# A nanobody against a bacterial Arm DNA-binding domain

The starting design is a 125-residue nanobody that lies against its target mainly through CDR2 and CDR3. The target is a bacterial Arm DNA-binding domain-containing protein, possibly just one domain of it. All structures and changes in binding described here come from computation, not experiment.

Target sequence: MPKRTVPLTDIQVRNIKPQQKEIKLFDGGGLFLLVTPAGGKLWRLKYRFDGKDKKLSFGAYPEISLLAARQKRDEARA

Starting nanobody: QVQLVESGGGLVQAGGSLRLACIASGRTSSIYAMAWFRQAPGKEREFVAAILVSYGFTYYGESVKGRFTISRDNAKNTVYLQMNRLKPEDTAVYFCAADLDDEGFSLDPKDFDFWGQGTQVTVSS

Predicted complex (target, then binder):
Amino acid sequence: MPKRTVPLTDIQVRNIKPQQKEIKLFDGGGLFLLVTPAGGKLWRLKYRFDGKDKKLSFGAYPEISLLAARQKRDEARA
Amino acid sequence: QVQLVESGGGLVQAGGSLRLACIASGRTSSIYAMAWFRQAPGKEREFVAAILVSYGFTYYGESVKGRFTISRDNAKNTVYLQMNRLKPEDTAVYFCAADLDDEGFSLDPKDFDFWGQGTQVTVSS
Repeated sequence: MPKRTVPLTDIQVRNIKPQQKEIKLFDGGGLFLLVTPAGGKLWRLKYRFDGKDKKLSFGAYPEISLLAARQKRDEARA
Repeated sequence: QVQLVESGGGLVQAGGSLRLACIASGRTSSIYAMAWFRQAPGKEREFVAAILVSYGFTYYGESVKGRFTISRDNAKNTVYLQMNRLKPEDTAVYFCAADLDDEGFSLDPKDFDFWGQGTQVTVSS
């Protein structure tokens, strides 16, 4: 059965602060938020293609909301 | 490749407190989340609390919210569970678990990669 990942919340995404190292926070279905030390909050989708891990960029929070990032994930996975 | 060792279990009267610790060793830099689960006799393992190691977001089961606090000491590769206002219903074996999966973590015990041996907590009335 596929893993039922605990999703992010809007509050978590809005309030997270940059750290000394970049961090990844997963929403599920391959979608994660990359928080850079410079303060960027970047939406990425991790997926496998032809046996290799690939990543798509969906843009940055807050221009791309959590809901919008999820819609892009669902569309890309279909 | 990750070993987890729990400590701090014991017998306590209702209303009392205990503090559990879980020390991780091995490839600890790969841990995404650490969690506590518990299992009473004849029941399925139940999610208690979790913490994301890199940022410290915390999650709690409904039955323990407000009474239990999960915390971490990354320098010691240790996660703690502070259990206050304990009830007889909290009696169980408490297990520490770790998830190395970079797809995120879940509340389902089947999705955790590594487990400790368990520590018994008994709350008398």

Residues are numbered sequentially along each chain, not by an antibody scheme. CDR2 covers a hydrophobic patch formed by target Ile16, Ile23 and Leu25. CDR3 follows target Lys3 to Val6, making backbone hydrogen bonds and surrounding Lys3 with acidic groups. In CDR1, Tyr32 rests on target Phe26 and hydrogen-bonds to its backbone.

Substitutions always refer to the nanobody. Each variant is built on, and compared with, the running best.

## The CDR2 and CDR3 contact surfaces

The first variant combines Tyr55Arg, Phe57Leu and Tyr59Leu. Tyr55 lies against target Ile16, Gln19 and Ile23 and hydrogen-bonds to the Lys17 backbone. Phe57 covers target Gln12, Ile16 and Leu25, while Tyr59 touches target Val6 and hydrogen-bonds to Gln12. The calculation strongly disfavors the variant and finds no reliable placement for it. Removing three rings and putting a charge beside a hydrophobic patch may be too disruptive.

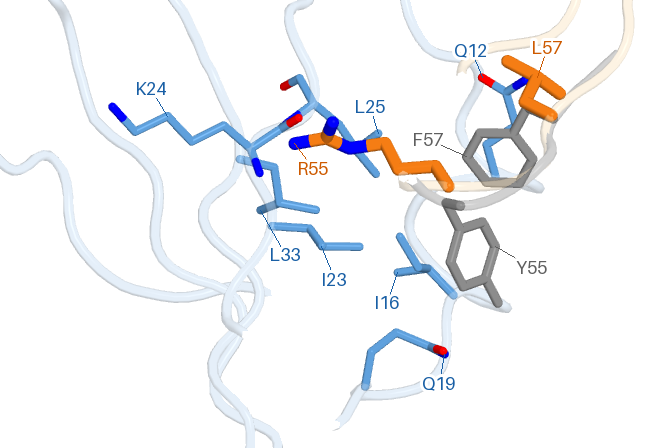
Tyr55Arg and Phe57Leu, laid onto the earlier pose near target Ile16, Ile23 and Leu25, with old side chains gray, new ones orange and target residues blue. Throughout, dashed lines are the polar contacts of just the one model drawn; the discussion ignores those that don't recur across predictions.

Next come Leu52Asn, Asp102Met and Leu107Pro. Leu52 grazes target Leu25, Asp102 meets target Phe26 and forms a salt bridge with Lys46, and Leu107 rests on target Val6. Predicted affinity falls sharply, and the pose becomes uncertain. Losing the acid or constraining CDR3 with proline could contribute, but the effects cannot be separated.

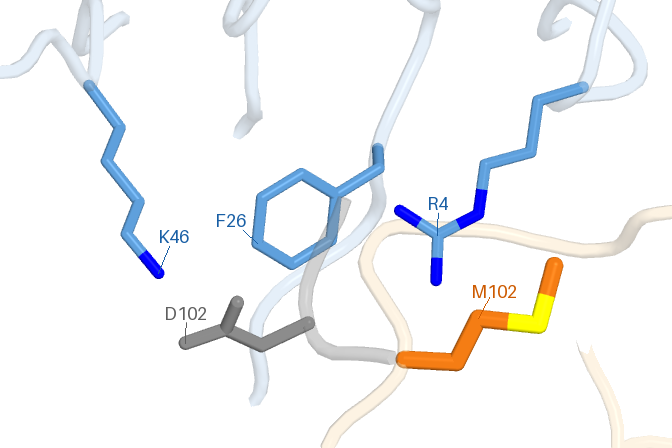
Asp102Met near target Arg4, Phe26 and Lys46.

Ser54Leu enlarges a residue that only brushes target Ile23. It comes out behind in the prediction. The Leu54 backbone hydrogen-bonds to target Gln19, and Tyr55 now reaches target Leu25. These gains do not explain the result, though the leucine side chain seems to find no packing partner.

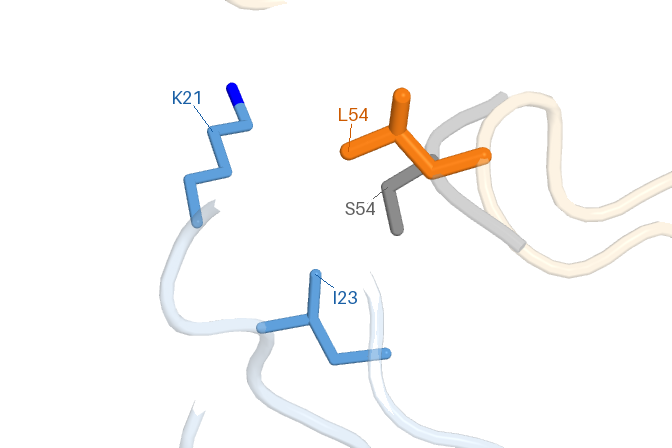
Ser54Leu near target Lys21 and Ile23.

Another variant joins Tyr55Phe, Asp101Tyr and Glu103Gln. Tyr55 supplies the bond to target Lys17, Asp101 pairs with target Lys3, and the Glu103 backbone bonds to target Thr5. The modelled interface deteriorates greatly. Phe55 shifts toward target Lys24 and Leu25 without the Lys17 bond, Tyr101 turns to target Phe26, and Gln103 keeps the backbone bond. Removing two acids near a basic stretch of the target is one plausible cost.

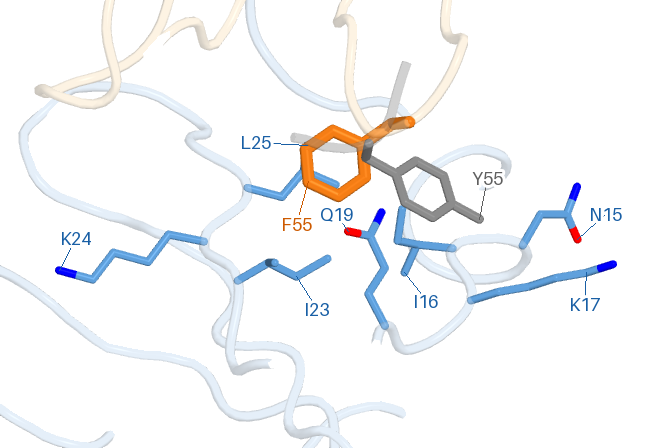
Tyr55Phe among target Ile16, Lys17, Ile23, Lys24 and Leu25.

Tyr55Phe and Phe57Leu, both at residues covering the hydrophobic patch, are then combined with Asp108Tyr, at a residue that skims target Arg4. The set is predicted to impair binding severely. With no dependable pose to inspect, the cause stays open.

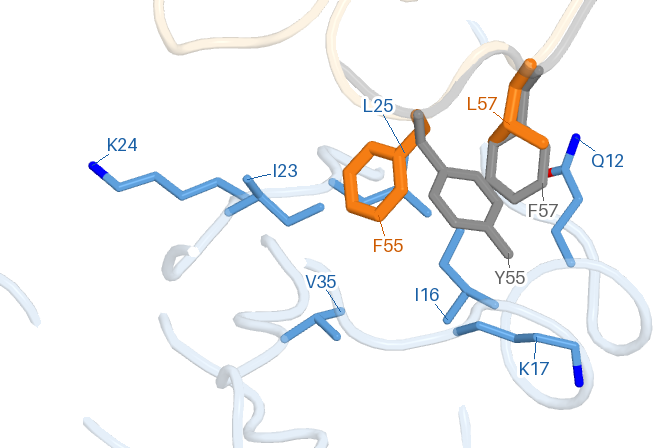
Tyr55Phe and Phe57Leu near target Gln12, Ile16, Ile23 and Leu25.

## Within CDR3

Phe105Ile alters a residue that both lies against target Val6 and shares a backbone-to-backbone hydrogen bond with it. Predicted affinity falls. Ile105 keeps both interactions and Glu103 gains contacts with target Phe26 and Lys46, but Tyr32 leaves Phe26 and Tyr55 loses its bond to target Lys17. The phenyl ring may help set how the whole nanobody sits.

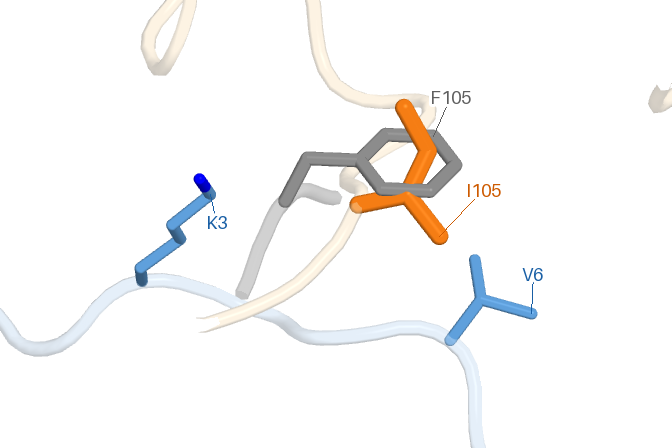
Phe105Ile beside target Lys3 and Val6.

Leu100Ala shortens a side chain with no consistent target contact. The calculation favors it, and it becomes the running best. Ala100 makes no steady contact either, and Asp101 loses some packing against target Lys3 while keeping its salt bridge. The contacts do not explain the gain, which might come from how the loop folds.

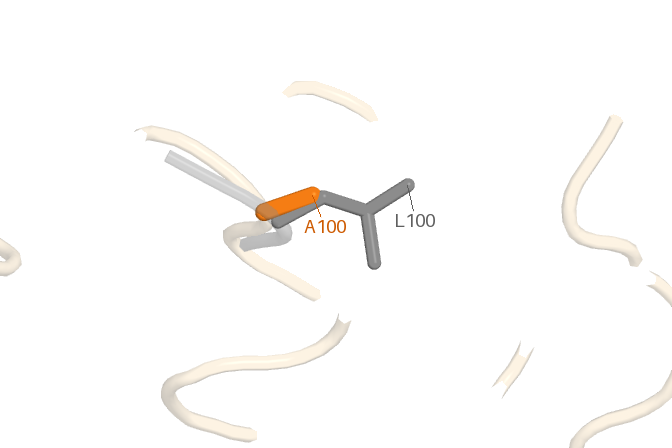
Leu100Ala, with no target residue close enough to be drawn.

## The CDR2 tip and its CDR3 partners

Tyr55Val replaces the ring that spans target Ile16, Gln19 and Ile23 and bonds to the Lys17 backbone. The modelled interface improves, and Val55 is carried forward. It touches target Ile16, Ile23 and Leu25, while Phe57 gives up Leu25 and Ser54 trades its contact with Ile23 for a backbone bond to target Gln19. A compact, branched side chain appears to suit this patch well enough to outweigh the lost Lys17 bond.

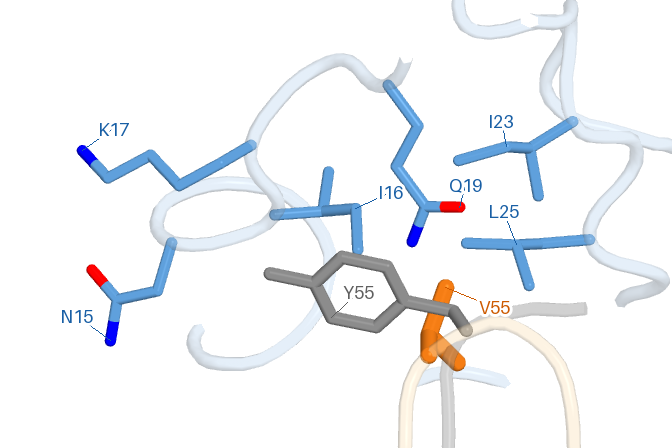
Tyr55Val among target Ile16, Lys17, Gln19, Ile23 and Leu25.

Ser54Gln, Asp102Glu and Leu107Thr arrive together. Ser54 has its backbone bond to target Gln19, Asp102 contacts target Phe26 and Lys46, and Leu107 sits on target Val6. This variant comes out ahead in the prediction, so all three join the running best.

Gln54 keeps the backbone bond, adds hydrogen bonds to target Gln19 and the Glu22 backbone, and leans on Ile23. Glu102 pairs with target Lys24, Thr107 only grazes Val6, and Phe57 regains Leu25. The amide's new bonds are an attractive explanation, although this variant cannot assign credit.

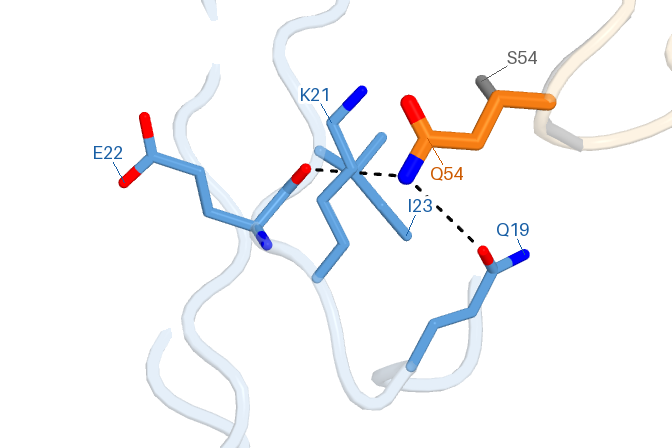
Ser54Gln beside target Gln19, Glu22 and Ile23.

Gly104Gln adds a side chain where the backbone hydrogen-bonds to target Lys3. Predicted affinity drops steeply. Gln104 touches Lys3 but loses the bond. Glu103 moves onto target Phe26 and Lys46, Tyr32 comes off Phe26, and Glu102 loses target Lys24. Glycine probably permits a close fit or a backbone shape that glutamine cannot match.

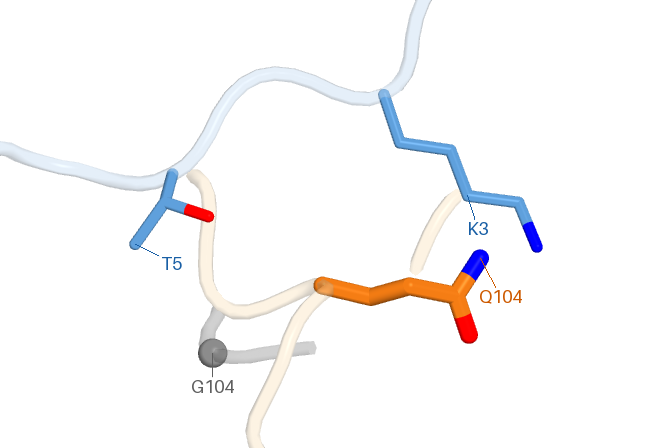
Gly104Gln near target Lys3 and Thr5, with the old binder laid onto the new pose.

Val55Tyr restores the original ring in place of the valine on target Ile16, Ile23 and Leu25. It is strongly disfavored by the calculation. Tyr55 recovers its bond to target Lys17, but Gln54 loses all its hydrogen bonds to target Gln19 and Glu22. The larger residue seems to keep its neighbor from settling.

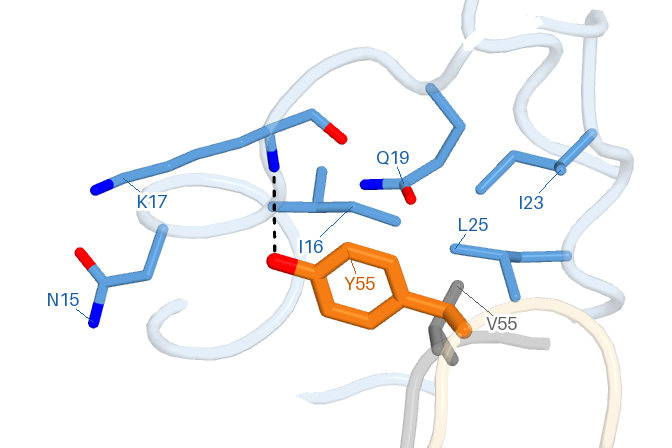
Val55Tyr among target Ile16, Lys17, Gln19, Ile23 and Leu25.

## Around target Lys3, Thr5 and Phe26

Tyr32Ile, Glu103Met and Gly104Glu change the ring on target Phe26 and the two residues whose backbones bond to target Thr5 and Lys3. The variant falls far behind in the prediction, with no trustworthy docking. This fits a need for glycine at 104, though the other substitutions may matter too.

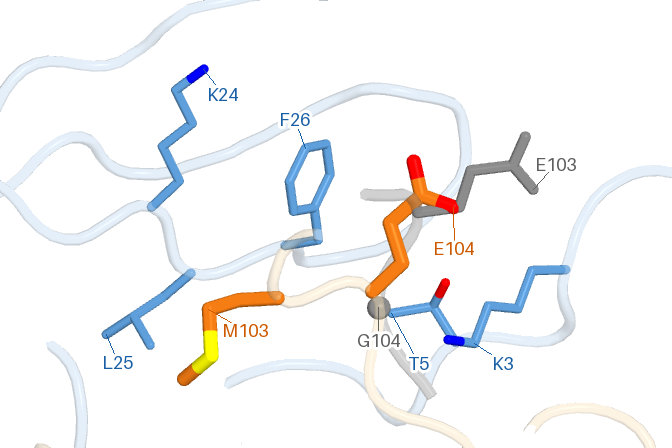
Gly104Glu and Glu103Met near target Lys3, Thr5 and Phe26.

Glu103Ser alone changes the residue whose backbone bonds to target Thr5. Predicted affinity is essentially unchanged, and the running best keeps Glu103. Ser103 preserves that bond and adds one to target Lys3, while Glu102 also reaches target Lys46. The backbone apparently matters more here than the charge.

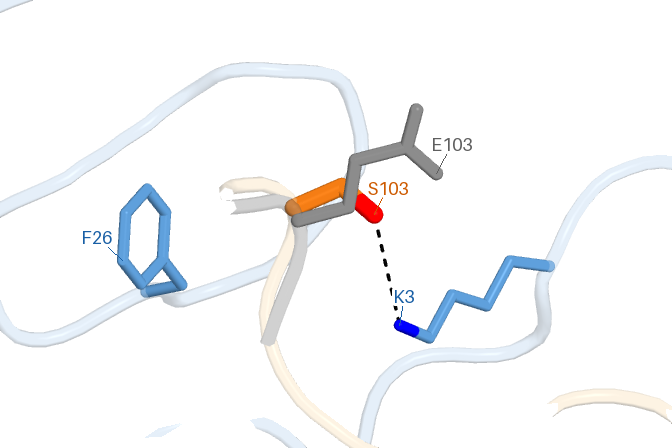
Glu103Ser near target Lys3 and Phe26.

## Hydrophobic contacts and nearby polar partners

Leu52Phe, Phe57Leu and Tyr59Gly alter a residue that initially grazed target Leu25 and the two rings covering target Val6, Gln12, Ile16 and Leu25. The modelled interface deteriorates badly, leaving no credible pose. Lost aromatic surface is a likely factor, but Phe57Leu has appeared only alongside other substitutions, so its own cost is unknown.

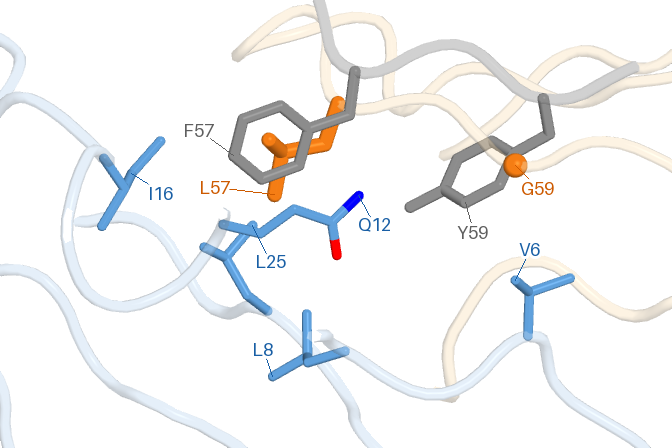
Phe57Leu and Tyr59Gly near target Val6, Gln12, Ile16 and Leu25.

Phe105Tyr adds a hydroxyl to the ring lying on target Val6. This is predicted to impair binding greatly. Tyr105 retains both the packing and the backbone bond, so the contacts offer no explanation. The hydroxyl may lack room or a polar partner.

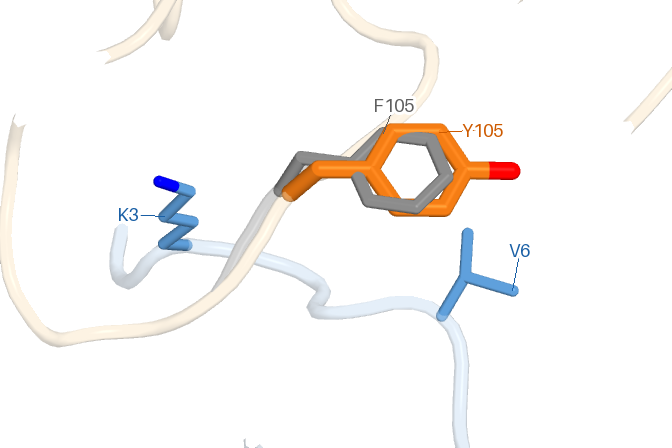
Phe105Tyr beside target Lys3 and Val6.

Val55Leu lengthens the side chain on target Ile16, Ile23 and Leu25 by one carbon. Predicted affinity falls a long way. Leu55 touches the same three residues, yet Gln54 loses its bonds to target Gln19 and Glu22, just as it does beside tyrosine. Size and shape thus seem to count here as well as hydrophobicity.

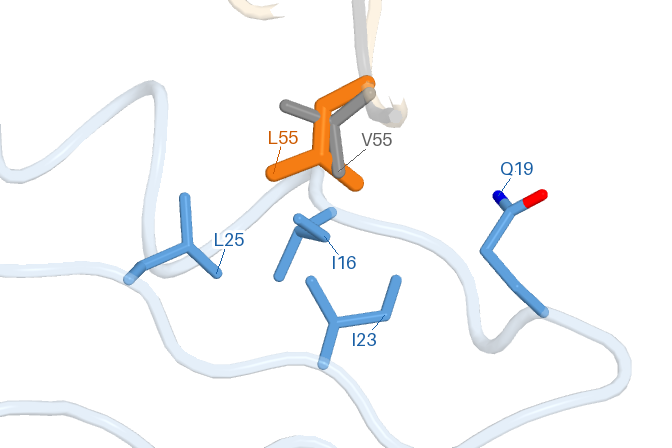
Val55Leu among target Ile16, Gln19, Ile23 and Leu25.

Tyr59Leu replaces the ring that touches target Val6 and hydrogen-bonds to Gln12. The calculation disfavors it. Leu59 still reaches Val6 but cannot make the hydrogen bond, which is the likely cost. Glu102 also switches from target Lys24 to Lys46.

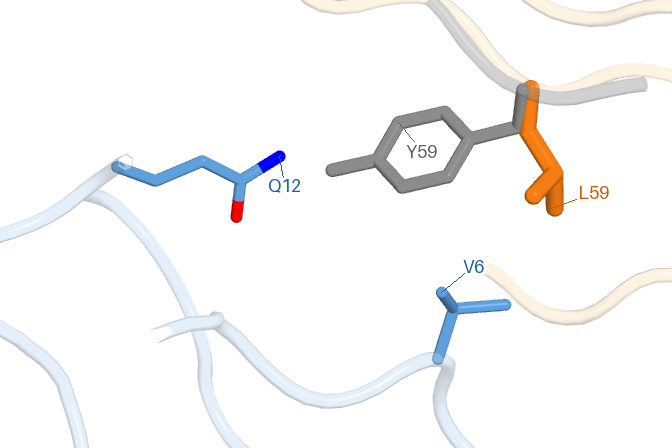
Tyr59Leu beside target Val6 and Gln12.

Glu102Asp shortens the acid that pairs with target Lys24 and rests on Phe26. It comes out about level in the prediction, and Glu102 stays. Asp102 keeps Phe26 and pairs with target Lys46 instead. Either lysine seems to serve, suggesting that the earlier three-part gain came from position 54, position 107 or both.

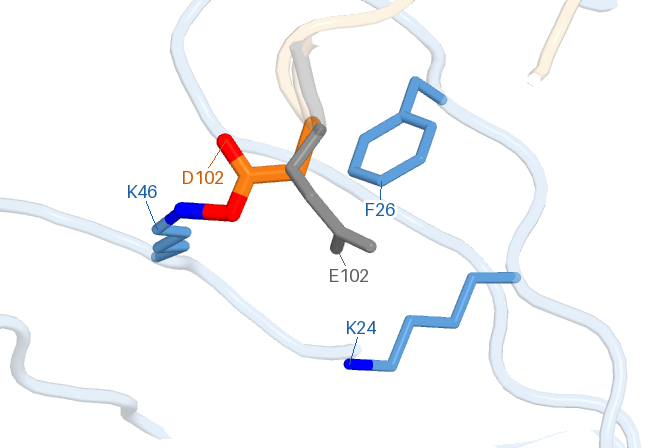
Glu102Asp among target Lys24, Phe26 and Lys46.

## What this target wants

The best design overall carries Ser54Gln, Tyr55Val, Leu100Ala, Asp102Glu and Leu107Thr. It comes out far ahead of the start in the prediction, with a confidently modelled interface.

Final nanobody: QVQLVESGGGLVQAGGSLRLACIASGRTSSIYAMAWFRQAPGKEREFVAAILVQVGFTYYGESVKGRFTISRDNAKNTVYLQMNRLKPEDTAVYFCAADADEEGFSTDPKDFDFWGQGTQVTVSS

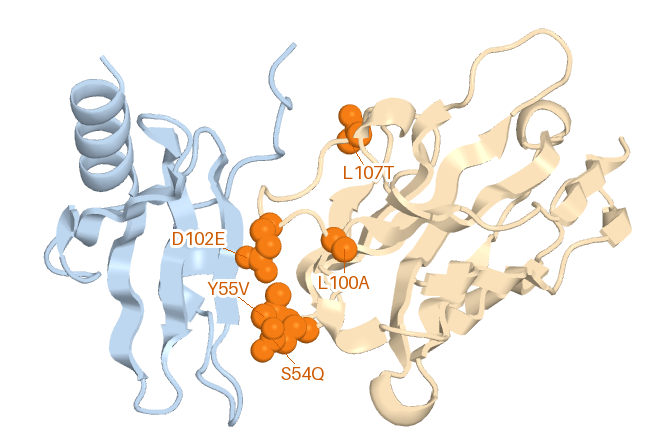
The final complex, with the target pale blue, the nanobody pale orange and side chains that differ from the start as orange spheres.

In CDR2, the predictions favor a compact valine at 55 on target Ile16, Ile23 and Leu25, beside a glutamine at 54 that bonds to target Gln19 and Glu22. Tyrosine at 59 serves target Val6 and Gln12. Phe57, like Tyr32 in CDR1, supplies aromatic contact, though neither is tested alone.

In CDR3, they favor an intact run of backbone bonds from positions 103 to 105 to target Lys3, Thr5 and Val6, with glycine at 104, phenylalanine at 105 and a small alanine at 100. Asp99 and Asp101 pair with target Lys3, and either acid at 102 finds a target lysine. Position 103 accepts serine as well as glutamate.

The predictions argue against leucine at 54 or 59, anything bulkier than valine at 55, a side chain at 104, and isoleucine or tyrosine at 105. They also caution against replacing several contacting rings or acids at once.